# Substitutions in an antibody Fv against a putative pre-16S rRNA nuclease

The target was the putative pre-16S rRNA nuclease of Levilactobacillus brevis: MKLMGLDVGSRTVGVAVSDALGWTAQGVEIIRINEDEEQFGLDRVGELIASHDVQGFVVGLPKNMNNSLGPRAEASKRYGDMLTARFNLPVDFEDERLTTVEAERMLVEQADTSRRKRKQVIDKLAAGLILQNYLDRHGKLTREK

The starting binder was an antibody Fv made of VH and VL: VH: EVQLQQSGPELVQPGASVKISCKTSGYFVLNDIIHWVKQSHGKSLEWIGGIFPKRDRTSYKQSFKDKATLTVDKSSSTAYMELNSLTSEDSAVYYCATGNFAYWGQGTLVTVSA VL: DILLTQSPAILSVSPGERVSFSCRASQSVSAELHWFQQRINGSPRLLIEYASTLKSGIPSRFSGSGSGTDFTLTINSVESEDIADYYCQQDYSVPYTFGSGTKLEIK

The site centered on a target loop from Asp19 to Thr24, which presented the hydrophobic side chains of Leu21 and Trp23. VH also faced a helix carrying Gln132 and Asp136, while VL faced Lys2 and the stretch from Ala50 to Asp53. A target strand contributed Gln26 and Val28.

All structures were predictions, and all changes in binding were computed from them rather than measured. Residues are numbered sequentially along each chain, without an antibody numbering scheme. Each trial was built on and compared with the incumbent, the best design up to that point.

## Trial 1: VH R57H + S59L

Arg57 and Ser59, in CDR-H2, both lay against target Trp23. Replacing them with histidine and leucine was computed to be unfavorable. Neither new residue could be placed reliably. The pair may have disturbed the fit around the tryptophan, but their separate effects were unknown.

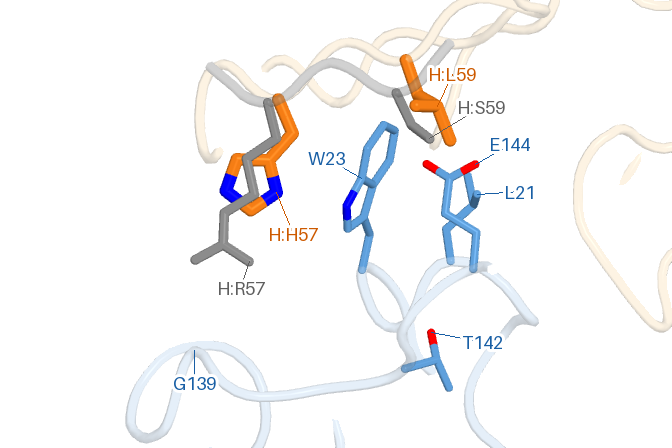
VH R57H + S59L near target Leu21 and Trp23, with old side chains in gray, new ones in orange and target residues in blue. Throughout, dashed lines are the polar contacts of just the one model drawn; only those that persist from model to model count as bonds in the text.

## Trial 2: VH K54Y

Lys54, in CDR-H2, rested against target Asp136 and formed a salt bridge with it. With tyrosine there, the modelled interaction got weaker. The ring's position was uncertain, but a neutral side chain cannot form a salt bridge, so the lost charge was a likely cause.

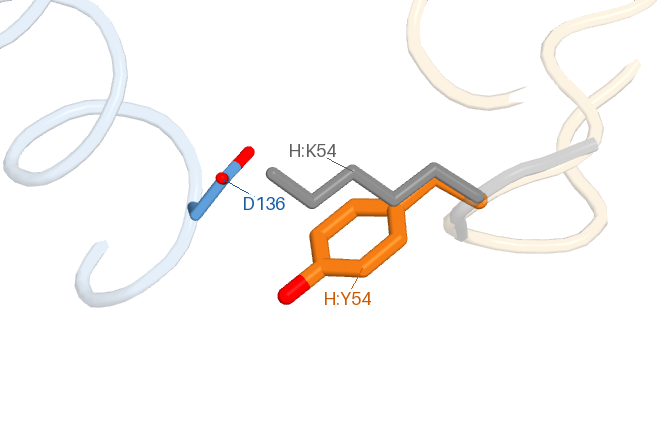
VH K54Y beside target Asp136, with the variant laid onto the earlier design's pose.

## Trial 3: VL Y96L

Tyr96, in CDR-L3, touched Ala20 in the target's central loop. The leucine variant ranked lower, and its contacts could not be assigned with confidence. Leucine remains hydrophobic but lacks tyrosine's reach, flat ring and hydroxyl, any of which might have mattered.

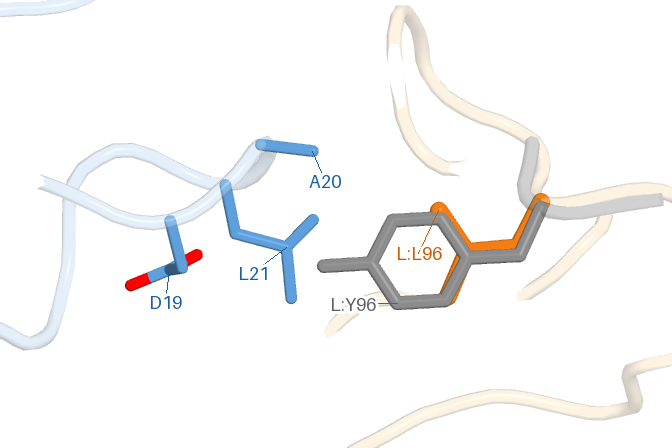
VL Y96L with target Asp19, Ala20 and Leu21.

## Trial 4: VL S93P

Ser93, also in CDR-L3, only grazed target Ala20. Proline was expected to reduce affinity. No dependable placement emerged, and so faint an original contact explained little. Proline restricts the backbone and removes its amide hydrogen, which may have distorted the CDR.

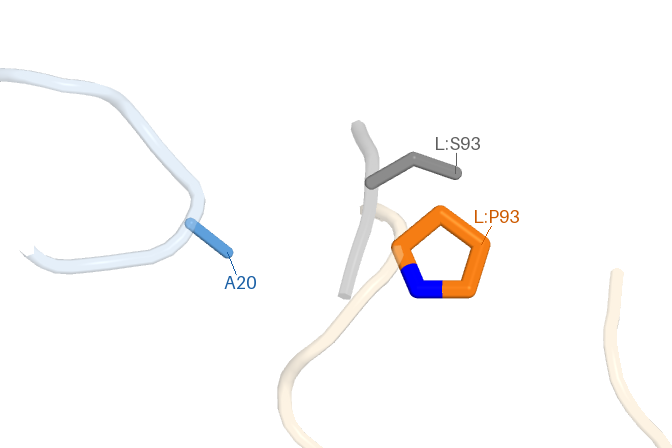
VL S93P next to target Ala20.

## Trial 5: VH I33A

Ile33, in CDR-H1, pressed against target Trp23 and Thr24. Shortening it to alanine was expected to enhance affinity, and this variant became the incumbent.

Ala33 retained only the Trp23 contact, but new interactions appeared elsewhere. VH Arg55 hydrogen-bonded to the backbone of target Gly22, VL framework residue Glu49 hydrogen-bonded to target Gln26, and VL Tyr50 reached target Val28. The branched isoleucine had perhaps held the surfaces apart, so that trimming it let other residues settle.

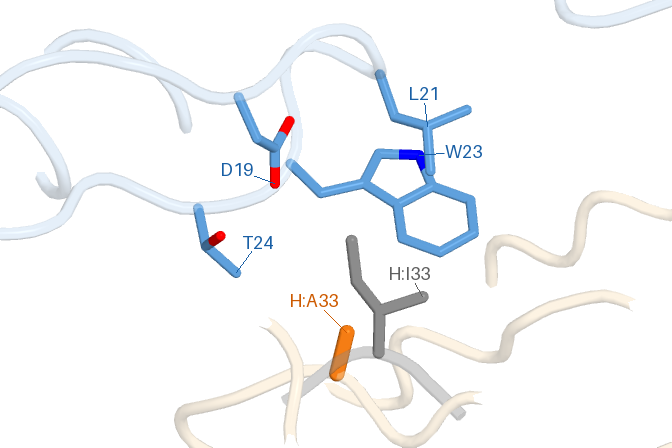
VH I33A with target Asp19, Leu21, Trp23 and Thr24.

## Trial 6: VH F52H

The ring of Phe52, in CDR-H2, lay against target Trp23 and Thr24. Histidine made the modelled interaction much weaker. Its placement was unresolved, but a smaller, more polar ring would plausibly cover the tryptophan less well.

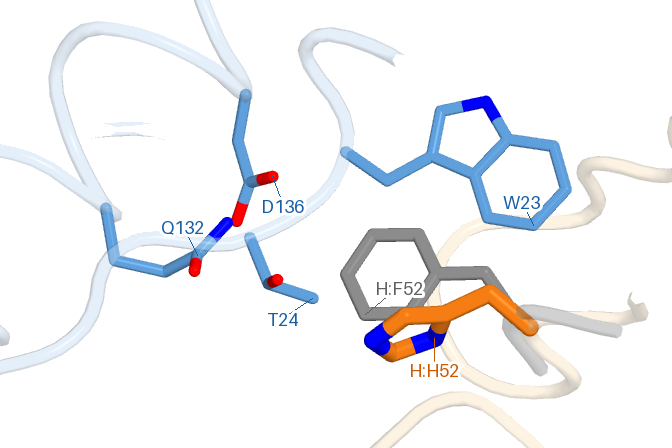
VH F52H among target Trp23, Thr24, Gln132 and Asp136.

## Trial 7: VL Y96N

In the incumbent, Tyr96 made only glancing contact with target Asp19, Ala20 and Leu21. Asparagine was computed to be strongly unfavorable and could not be positioned reliably. The tyrosine's light contacts did not explain so large a loss. Since leucine had also ranked lower, the ring may have supported CDR-L3 or the junction of VH and VL.

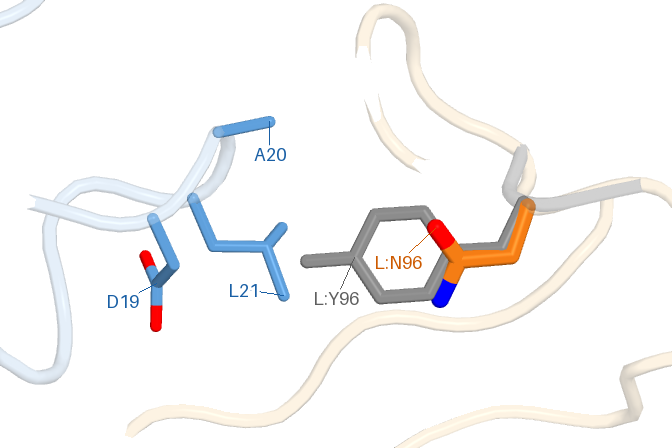
VL Y96N near target Asp19, Ala20 and Leu21, with the variant superimposed on the earlier design's pose.

## Trial 8: VL Y50L

Tyr50, in CDR-L2, sat against target Val28 and His52. The design ranked lower with leucine in its place. Leucine touched the same residues, so no lost partner accounted for the result. A broad aromatic face may simply have fitted the valine and histidine better than a branched aliphatic chain.

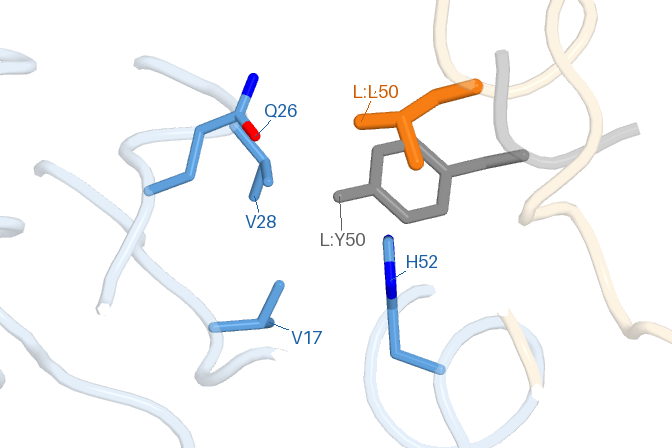
VL Y50L with target Val17, Gln26, Val28 and His52.

## Trial 9: VL S30D

Ser30, in CDR-L1, hydrogen-bonded to the backbone of target Ser51. Aspartate was expected to reduce affinity. Its contacts were uncertain, but a negative charge would probably sit poorly near target Asp53 and the backbone carbonyls at the end of the helix.

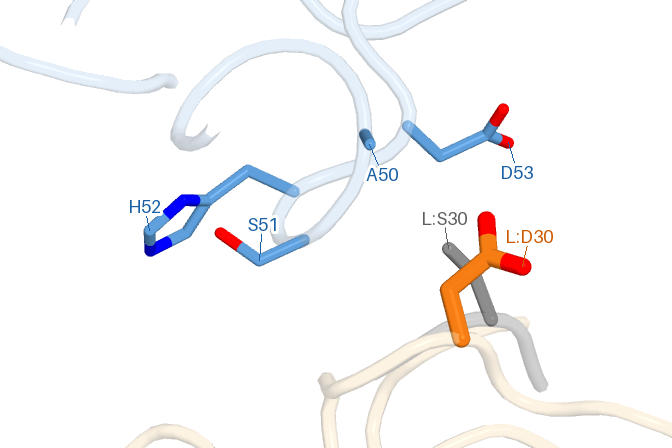
VL S30D beside the target stretch from Ala50 to Asp53.

## Trial 10: VL S30N

The same serine, with its bond to the backbone of target Ser51, was next changed to asparagine. Predicted affinity was essentially unchanged, and the incumbent stayed. Asn30 hydrogen-bonded to the backbone of target Ala50 and leaned on Ser51, apparently an even trade. Because asparagine resembles aspartate in size, this supported charge as the problem with S30D.

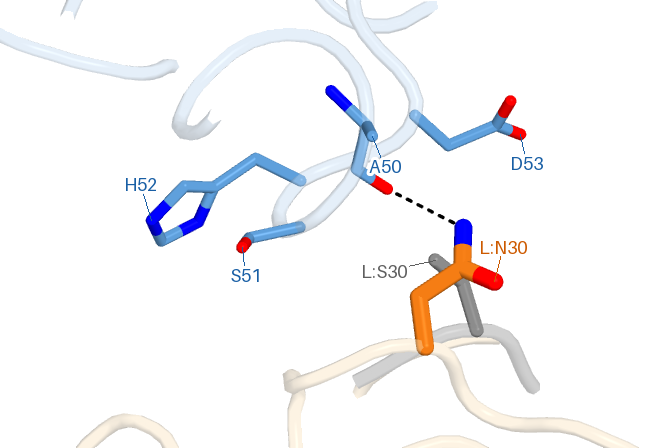
VL S30N with target Ala50, Ser51, His52 and Asp53.

## Trial 11: VH F52Y

Tyrosine added a hydroxyl to Phe52, whose ring contacted target Trp23 and Thr24. The modelled interaction got stronger, and the substitution was carried forward with VH I33A.

Tyr52 kept both contacts and hydrogen-bonded to target Gln132 and Asp136. Nearby, VH Arg55 gained contact with Asp136 and lost its bond to the backbone of target Gly22. The benefit probably came from reaching polar partners on the helix while preserving the ring's fit against the loop.

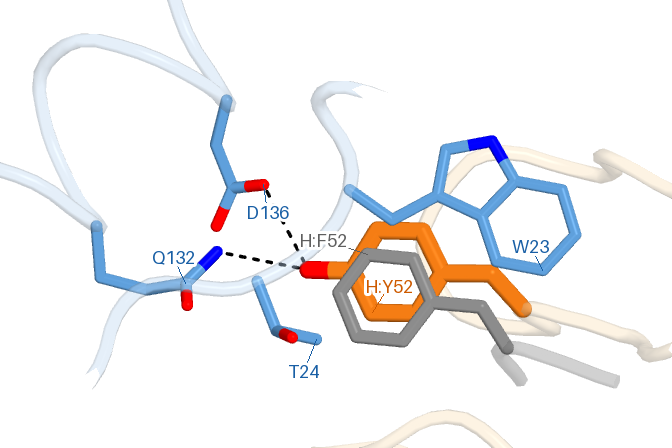
VH F52Y with target Trp23, Thr24, Gln132 and Asp136.

## Trial 12: VH I34V + VL S30A

VH Ile34, in CDR-H1, had no persistent target contact, and VL Ser30 by now only brushed target Ala50 through Asp53. Changing them to valine and alanine was computed to be favorable, and both substitutions joined the incumbent.

Val34 likewise made no steady contact, while Ala30 skimmed target Ala50, Ser51 and Asp53. These contacts did not explain the gain, and neither substitution could be credited alone.

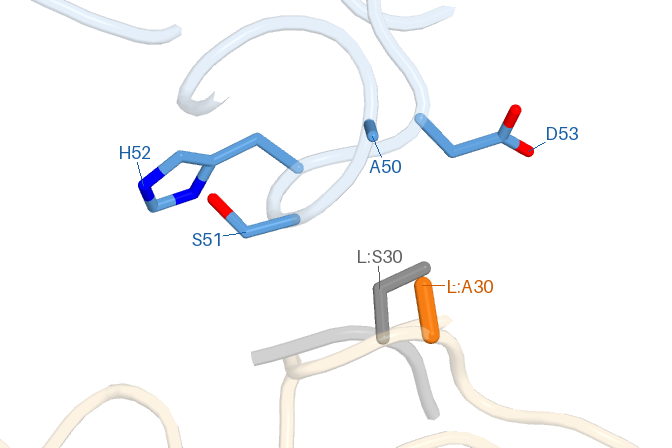
VL S30A alongside target Ala50, Ser51, His52 and Asp53.

## Trial 13: VH Y52N + VL Y50I

VH Tyr52 touched target Trp23 and Thr24 and hydrogen-bonded to Gln132 and Asp136, while VL Tyr50 covered target Val28 and His52. With asparagine and isoleucine in their places, the design ranked far lower.

VH Asn52 kept only Trp23, VL Ile50 touched target Gln26, Val28 and His52, and the Fv shifted. VH His35 met target Trp23, VH Ser59 met target Leu21, and VL Asp91 formed a backbone-to-backbone hydrogen bond with target Ala20. Meanwhile, VH Asn100 lost its bond to target Gln26, and VL Ala31 stopped packing against target Ser51. The new contacts apparently could not make up for the lost rings and bonds, though each substitution's share was unknown.

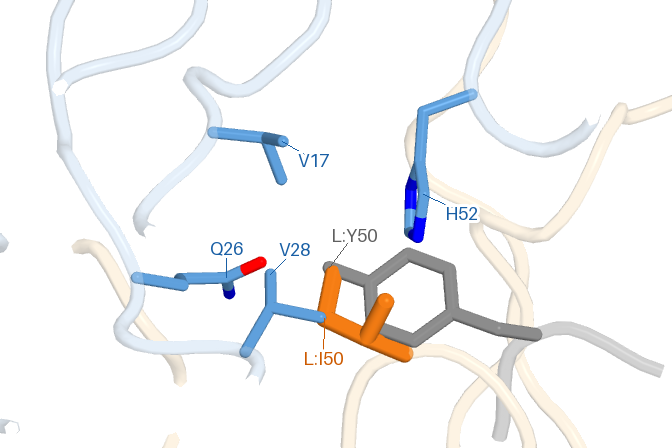
VL Y50I with target Val17, Gln26, Val28 and His52.

## Trial 14: VH K54F

Lys54 still held its contact and salt bridge with target Asp136. Phenylalanine was expected to reduce affinity sharply. The ring touched Asp136 but offered its carboxylate no charged partner. Together with K54Y, this suggested that positive charge mattered more here than surface contact.

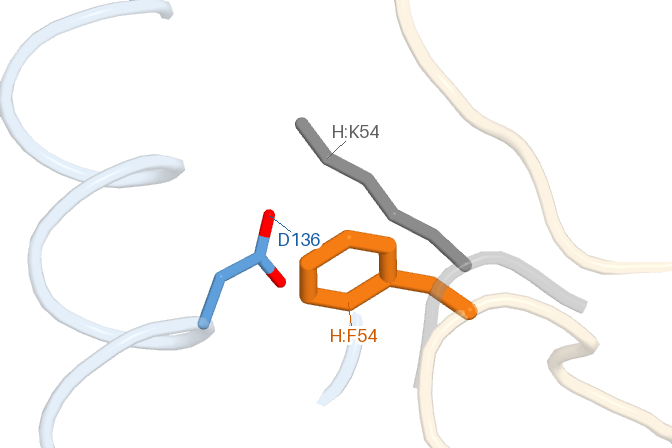
VH K54F next to target Asp136.

## Trial 15: VH R55Y

In the incumbent, Arg55 of CDR-H2 touched target Asp136 and was again hydrogen-bonded to the backbone of target Gly22. Tyrosine was computed to be unfavorable.

Tyr55 lay against target Asp136, Gly139 and Lys140, and VH Tyr52 gained a hydrogen bond to the backbone of target Trp23. Losing the Gly22 bond and a positive charge near Asp136 probably outweighed these additions.

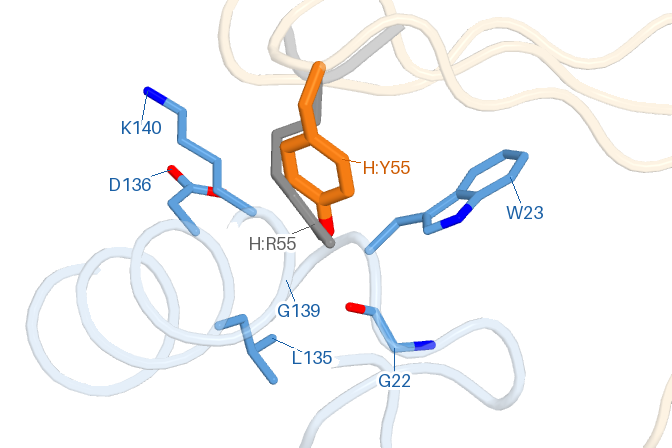
VH R55Y among target Gly22, Trp23, Asp136, Gly139 and Lys140.

## Trial 16: VH N100I

Asn100, in CDR-H3, hydrogen-bonded to target Gln26. The isoleucine variant ranked about level with the incumbent and was not kept. Ile100 rested against Gln26 instead, so nonpolar contact may have compensated for the missing bond.

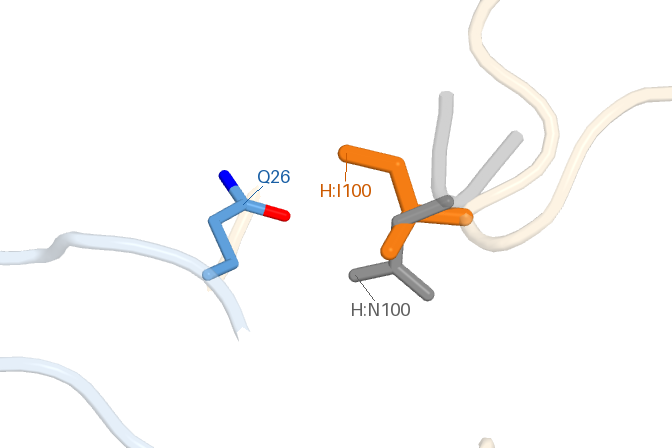
VH N100I beside target Gln26.

## The final design

The best design came from trial 12 and carried VH I33A + I34V + F52Y with VL S30A: VH: EVQLQQSGPELVQPGASVKISCKTSGYFVLNDAVHWVKQSHGKSLEWIGGIYPKRDRTSYKQSFKDKATLTVDKSSSTAYMELNSLTSEDSAVYYCATGNFAYWGQGTLVTVSA VL: DILLTQSPAILSVSPGERVSFSCRASQSVAAELHWFQQRINGSPRLLIEYASTLKSGIPSRFSGSGSGTDFTLTINSVESEDIADYYCQQDYSVPYTFGSGTKLEIK

It ranked far higher than the starting Fv, and its interface was predicted with moderate confidence.

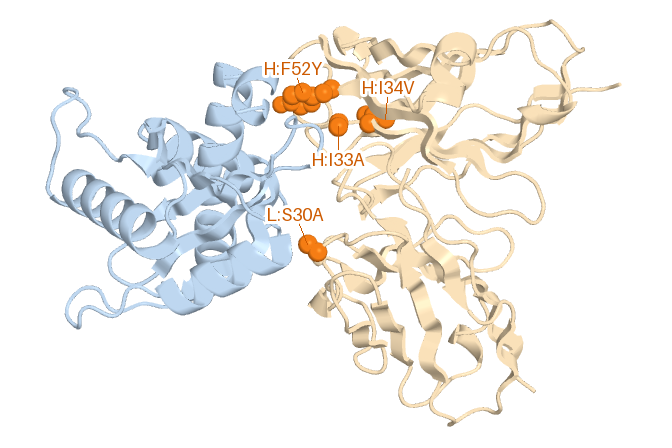
The whole final complex, with the target in pale blue, the binder in pale orange and side chains that differ from the start as orange spheres.

## What this target wants from a binder

The predictions favored an interface built around target Trp23 and Asp136. VH position 52 served both best as tyrosine, with a ring for the tryptophan and a hydroxyl for the helix. Beside it, positively charged VH Lys54 and Arg55 were preferred to aromatic replacements, and VH position 33 did better with small alanine than with isoleucine.

In VL, the predictions favored tyrosine at positions 50 and 96, even though Tyr96 made little direct contact. VL position 30 suited a small neutral residue, with alanine's benefit seen only alongside VH I34V. VH position 100 tolerated either asparagine or isoleucine. VL Glu32 formed a salt bridge with target Lys2 and VL Tyr92 hydrogen-bonded to target Asp53, but neither was varied.

The computed results argued against removing positive charge near target Asp136, adding negative charge near target Asp53, or shrinking the aromatic residues at VH 52, VL 50 and VL 96. They also disfavored proline at VL 93 and the combined VH R57H + S59L beside target Trp23.